Designing a minibinder for a Geobacteraceae anti-sigma factor antagonist

Our target was an anti-sigma factor antagonist from Geobacteraceae.

Target sequence: MKIETLTERGALVVVVTGRLDAVTAPAYVERLREELAGGARRLVMDCSGLEYVSSAGLRAILLVSKDLTRIGGTEVYCGLQQQAMEIFKMSGFASIIQIHDTRDAALQSLSQAPPDFSQKQETG

Starting minibinder: MLEEVQELFASFLRKLITEDLDEEELDELKDEYVERFREIVRDDPDDEEVREYFHFFKRLTRALLGQP

Folding the sequences together gives this model.
Amino acid sequence: MKIETLTERGALVVVVTGRLDAVTAPAYVERLREELAGGARRLVMDCSGLEYVSSAGLRAILLVSKDLTRIGGTEVYCGLQQQAMEIFKMSGFASIIQIHDTRDAALQSLSQAPPDFSQKQETG
Amino acid sequence: MLEEVQELFASFLRKLITEDLDEEELDELKDEYVERFREIVRDDPDDEEVREYFHFFKRLTRALLGQP
């Protein structure tokens, strides 16, 4: 499993590649918690390379979602492959989160997020 | 039936994300949701798709409770 990050349009884009399962879940949680500790609050989870999610992997996703919720952050998902989408639907997680087909659509959805105290996304 | 089970599990996950539950509270919540599941499927307990879904839910709940 590989996690890459980049900043785009005020959001942290998190690109997850490979398998998220009991073996890789600790690294996923650790990496995302480091990003949250570093100040990330608006996340785009780009799952276009995420080939497999086990129940232990979903637990890791839920832990990060819980952490993000506690600090008032926002996450959206994009590019889910068929297996990962099925797991999200079966668990009910798909009805709790926003899922987009593309990274650009996900980023656009965050530009409509509630205003924060200092930002540059609004004109007028 | 399957839609009702899916909605039940979604409400369970929403509670897990938004509430700070200890292990005992999680176990009690799990037991409550298992009972509500049994109420939904009472008239057709042999539905294989629903049965597989329930086994997945139990595995997910065990993973959530067994975190180190």

The structures and binding effects described here, however plausible, were computed and not measured.

We began with L13F, F56M and A63K, which together were predicted to hurt binding. In the starting binder, L13 on helix 1 nestled against the target's S91, G92, F93 and I96. On helix 3, F56 lay against target I87, M90 and S91, and A63 made a backbone hydrogen bond to target R59. The mutant had no reliable pose. Reshaping the hydrophobic contacts may have spoiled the fit, but we could not blame any single mutation.

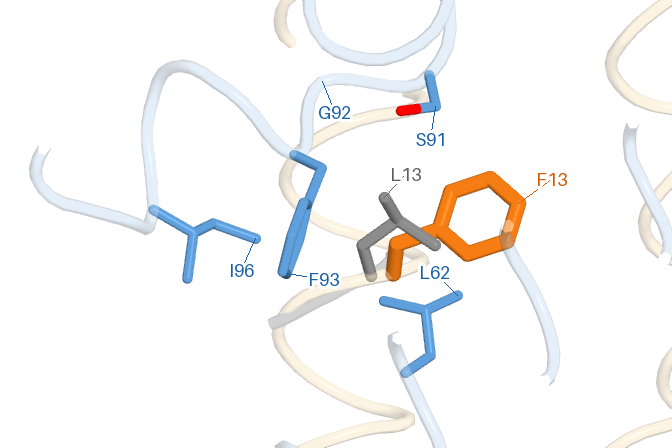
L13F overlaid on the parent's pose near target G92, F93 and I96, with the old side chain gray, the new one orange and target residues blue. Here and below, any dashes link polar atoms that lie close in one sampled model; only those that persist from model to model count as bonds in the text.

Relative to the parent, A10F, A63Q and Q67Y probably bound worse, by prediction. The binder's A10 had sat against target G92, while its loop residue Q67 had no steady partner. Again no trustworthy complex emerged. Alanine facing glycine lets two backbones come close, so a phenyl ring may not have had room.

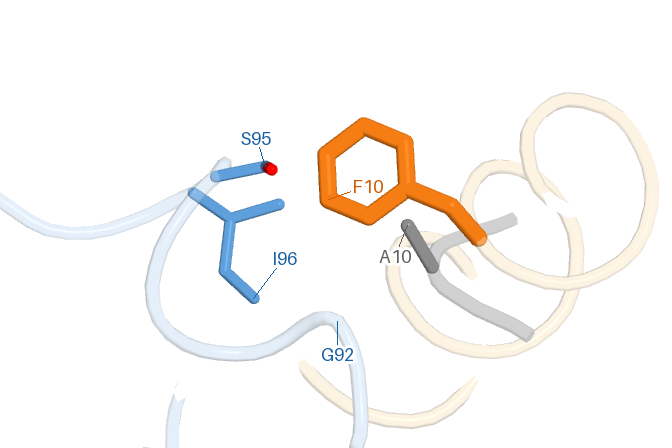
A10F beside target G92, S95 and I96.

E19Q on its own improved predicted binding and became the new parent. This loop residue kept its backbone hydrogen bond to target K66. Elsewhere, binder R14 gained a hydrogen bond to the backbone of target S95 and binder L60 reached target R59, while L13 and A63 gave up some contacts. None of this clearly explained why removing a negative charge beside a lysine should help.

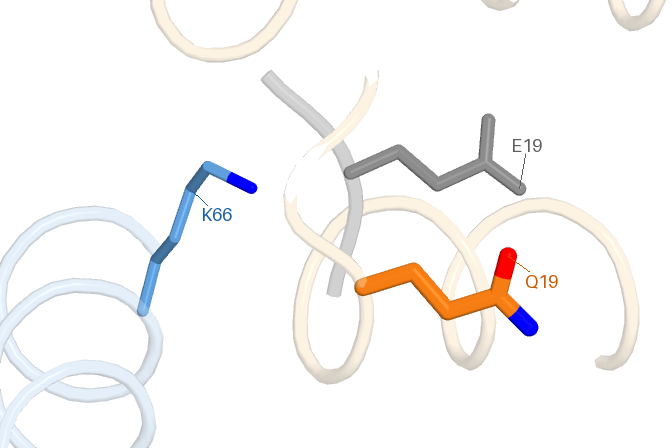
E19Q next to target K66.

After D20N, F57Y and L64I, the binder showed a loss in computed affinity. Its loop residue D20 had formed a salt bridge with target R70, which the neutral asparagine only grazed. On helix 3, L64 had touched target L62, L63 and K66, whereas isoleucine kept just L62. Position 57 stayed marginal. The lost charge pair was a plausible cause, though not an isolated one.

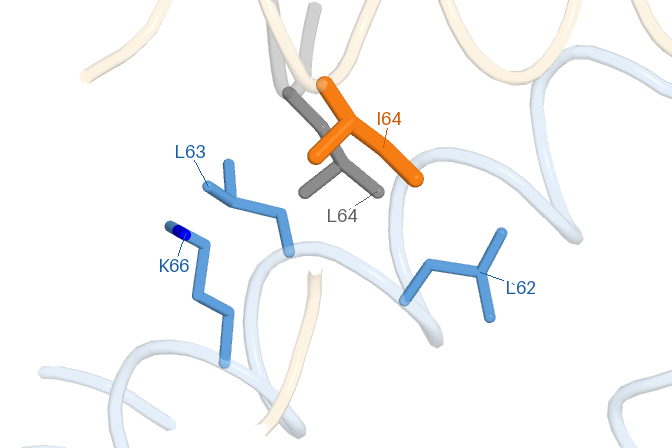
L64I with target L62, L63 and K66.

When we introduced Y53E, R59S and A63M, all on helix 3, we saw looser predicted binding. Glutamate 53 still touched target M90 but lost the tyrosine's hydrogen bond to its backbone. The binder's R59 had made a backbone hydrogen bond to the target's own R59, and serine merely brushed target S55. Methionine 63 traded target L63 for A56 and R59, evidently without rescuing the combination.

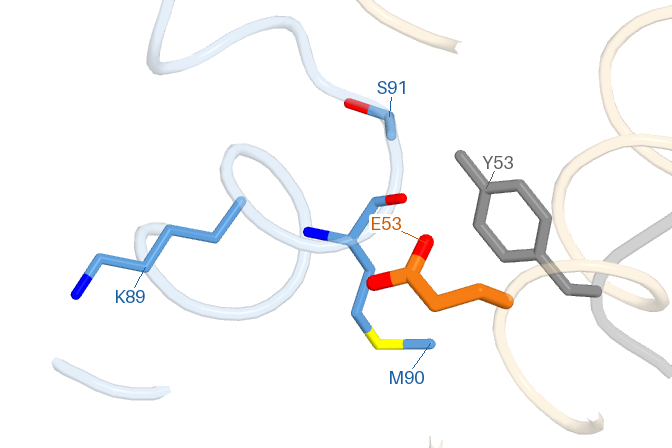
Y53E near target K89, M90 and S91.

With F9L, modelled binding came out weaker than for the parent. F9, on helix 1, had no steady target contact, and leucine actually gained one with S91. Other contacts shifted both ways, with binder R14 and Y53 losing their hydrogen bonds to the target backbone. Perhaps the smaller side chain changed how the helices were seated.

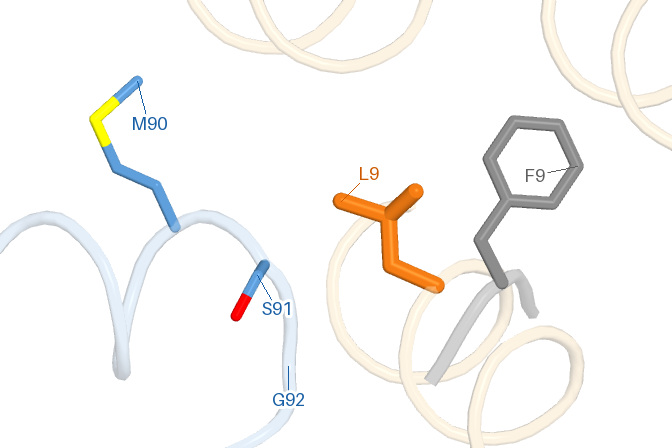
F9L facing target M90, S91 and G92.

The Q6E, R59E and Q67H change was predicted to help binding greatly, and we carried it forward. On helix 1, Q6 had lacked a stable partner, and glutamate now rested against target K89. Binder E59 gave up the backbone hydrogen bond and only skimmed target S55, while H67 found no lasting contact. Binder E52 newly met target M90, although Y53 lost its hydrogen bond there. Added negative charge may have suited a surface bearing K89 and R59, but neither new glutamate showed a salt bridge, and the credit belonged to the set.

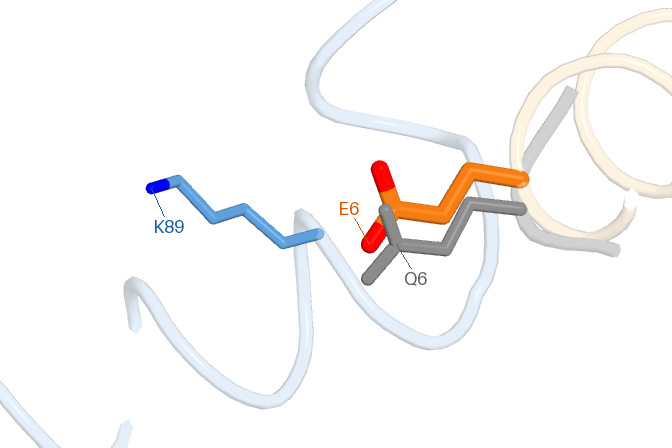
Q6E beside target K89, with the old binder overlaid on the new pose.

Against this new parent, F9D, L21Y and E52M were expected to bind far worse. Binder F9 had by now settled against target S91, E52 against M90, and the loop's L21 lay at the fringe of K66. The mutant could not be placed reliably. Putting a charge where an aromatic ring had been partly covered was one possible cost.

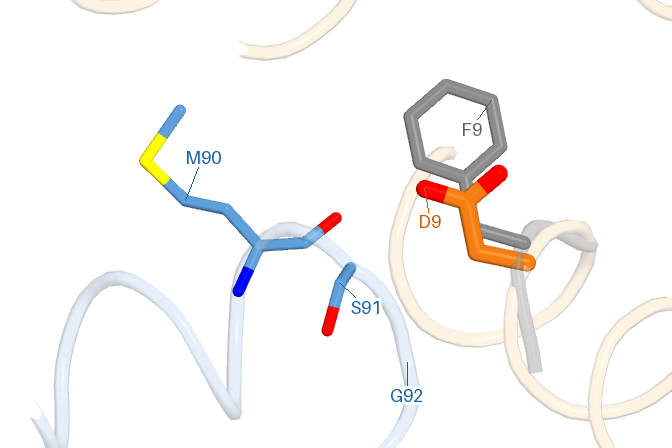
F9D near target M90, S91 and G92.

E7D, A10R and I17T, all on helix 1, sharply weakened predicted binding. Binder E7 had been peripheral, but A10 faced target G92, and I17 lay against target L62, S65 and T69. With no dependable pose, we could only infer that arginine crowded the glycine or that the smaller, polar threonine filled the isoleucine's place poorly.

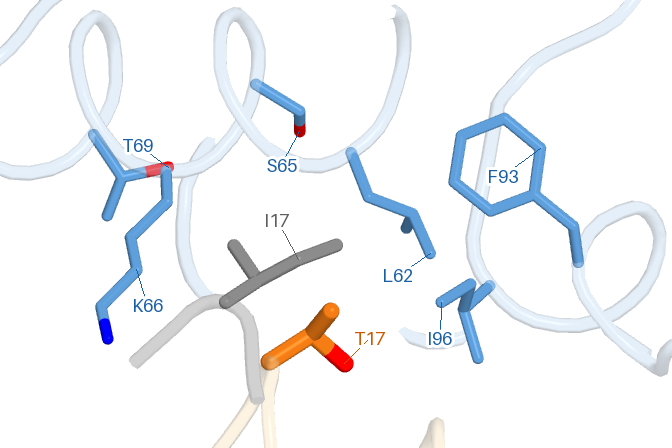
I17T among target L62, S65, K66 and T69.

After L13D alone, the binder showed a large loss in predicted affinity. The leucine had occupied a mostly hydrophobic patch made of target L62, S91, G92, F93 and I96, and the aspartate left no credible complex. Burying a carboxylate there would strip away its water with no positive partner to compensate, which likely explained the loss.

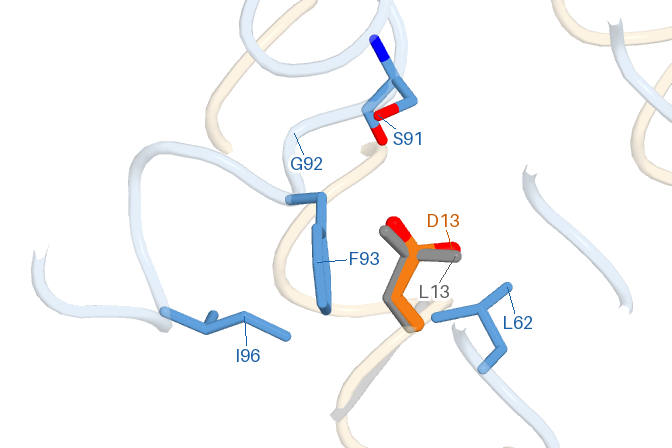
L13D overlaid on the parent's pose among target L62, F93 and I96.

When we introduced A10Y, R14H and A63M, computed binding was far looser. In the parent, these binder residues had touched target G92, I96 and R59, respectively. The mutant's placement was too uncertain to read, but once more a bulky residue at position 10 had accompanied a loss.

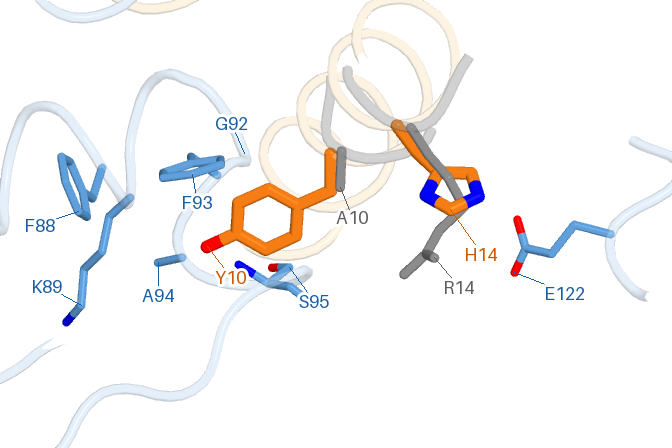
A10Y and R14H overlaid on the parent's pose near target G92, F93 and S95.

With Y53S, L60I and L64F, predicted binding came out much weaker than for the parent. Binder L60 had spanned target L58, R59 and L62, whereas isoleucine reached only L62. Serine 53 replaced the tyrosine's packing against target M90 with a hydrogen bond to its backbone, and phenylalanine 64 moved from target R59 to L62, L63 and K66. Those new contacts apparently did not make up for thinner packing along helix 3.

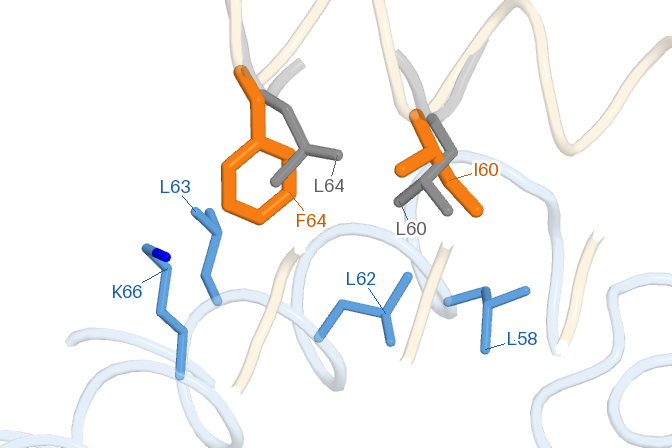
L60I and L64F with target L58, L62, L63 and K66, the old binder overlaid on the new pose.

The R14Q, L16W and L64M change helped predicted binding and gave us a new parent. On helix 1, L16 had offered a backbone hydrogen bond to target K66. Tryptophan kept that bond and spread across target L62, L63 and K66, a surface of leucines and lysine methylenes well suited to a broad ring. Glutamine 14 preserved the contact with target I96, while methionine 64 only grazed target R59 and L62. The tryptophan was the likeliest contributor, though it was not tested alone.

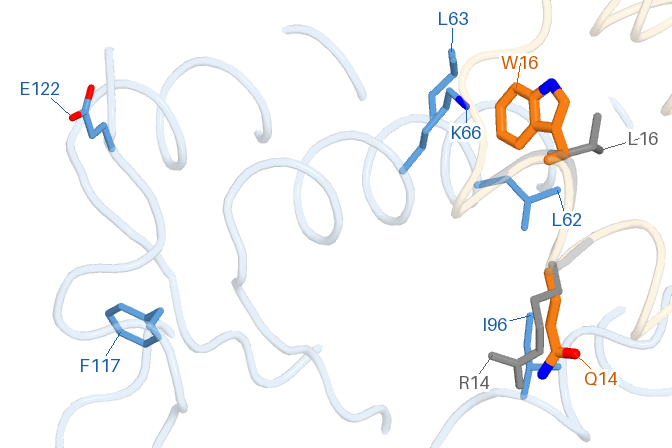
L16W and R14Q with target L62, L63, K66 and I96.

Relative to that parent, L13H, Y53M and E59H probably bound far worse, according to the prediction. Histidine 13 kept target L62 and hydrogen-bonded to the backbone of S91, but lost the leucine's contacts with F93 and I96. Binder positions 53 and 59 kept similar contacts, while E6 and E52 lost theirs. As with aspartate, a polar group seemed a poor substitute for leucine 13.

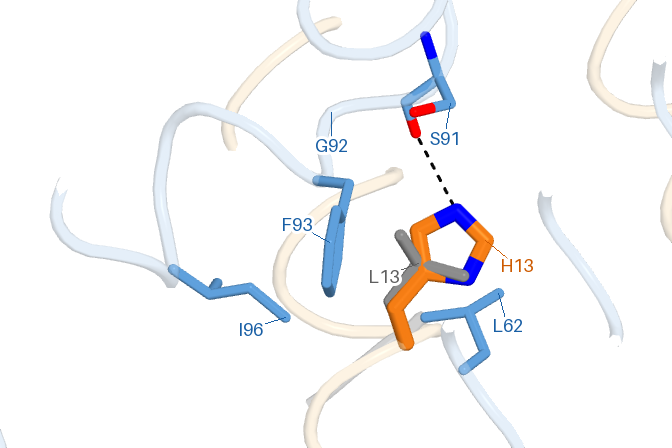
L13H among target L62, S91, F93 and I96.

F9L, E24A and E52R had essentially no effect on predicted binding, so we kept the parent. Leucine 9 turned a glancing contact with target S91 into a closer one, and position 24, on helix 2, had no steady contact either way. Arginine 52 stayed against target M90 and added a salt bridge to target E86. Since F9L alone had hurt in an earlier parent, opposing effects may have cancelled.

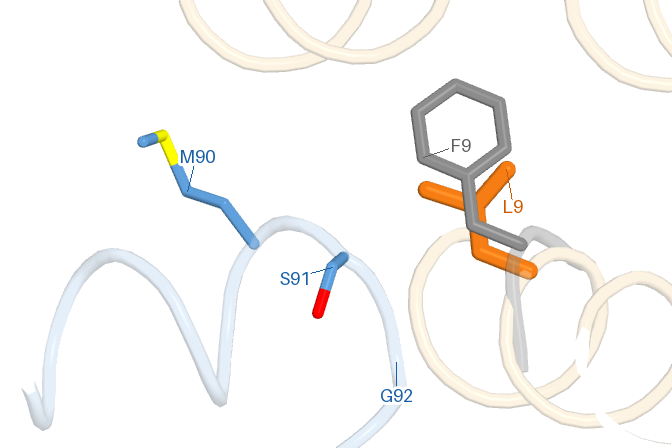
F9L beside target M90, S91 and G92.

After F9Y, W16V and H67Y, the binder showed a steep loss in computed affinity. Its F9 and H67 had touched the target only lightly, whereas W16 had covered target L62, L63 and K66. No convincing pose remained. Valine is too short to cover that surface and is less at home in a helix, making it a reasonable suspect.

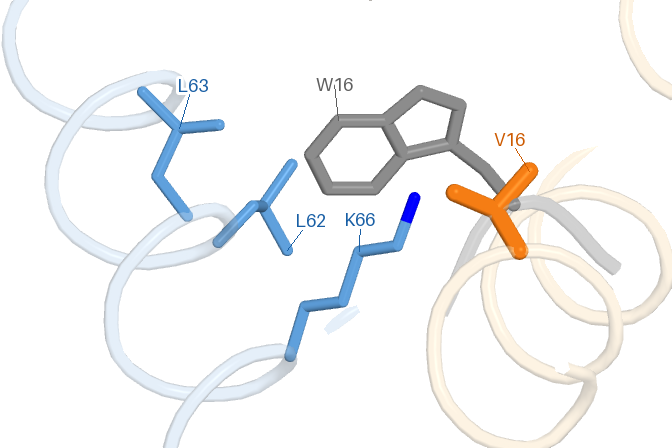
W16V against target L62, L63 and K66.

When we introduced E6K, A10L and T18G, we saw much looser predicted binding. These helix 1 positions had met target K89, G92 and, faintly, T69, and the mutant could not be positioned with confidence. Lysine could have repelled K89, leucine could have crowded G92, and glycine could have destabilized the helix.

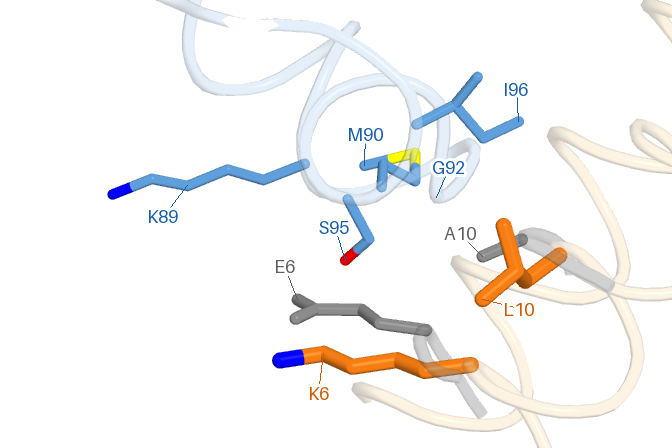
A10L and E6K near target K89, G92 and S95.

The best design overall therefore carried Q6E, R14Q, L16W, E19Q, R59E, L64M and Q67H. It was predicted to bind far better than the start, with a confidently modelled interface.

Its sequence was: MLEEVEELFASFLQKWITQDLDEEELDELKDEYVERFREIVRDDPDDEEVREYFHFFKELTRAMLGHP

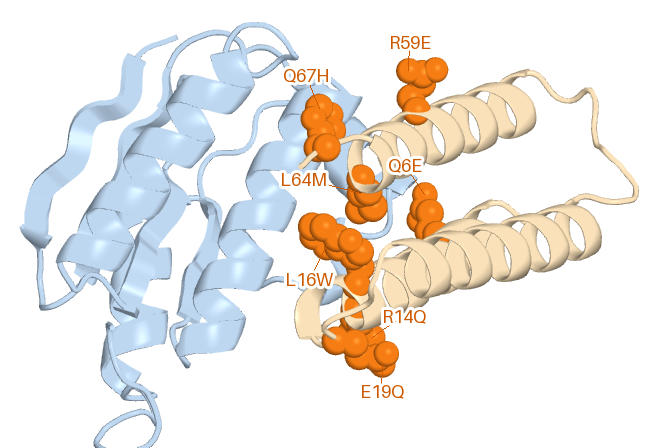
The whole final complex, with the target pale blue, the binder pale orange and the mutated side chains as orange spheres.

So what did this target want? The predictions favored a hydrophobic center on the binder, with L13 against target L62, F93 and I96, flanked by a small A10 at target G92, a broad W16 over target L62, L63 and K66, and I17 by target S65 and T69. On helix 3, they favored keeping Y53 at target M90, F56 against target L58, I87 and M90, and L60 across target L58, R59 and L62. At the rim, they favored binder E6 near target K89, D20 paired with target R70, E59, and a neutral Q19 whose backbone bonded to target K66.

The predictions most clearly disfavored a charged or polar residue at binder position 13. Bulk at 10, small residues at 16 or 17, and loss of the acids at 6 or 20 also appeared in poorer designs, though always alongside other mutations.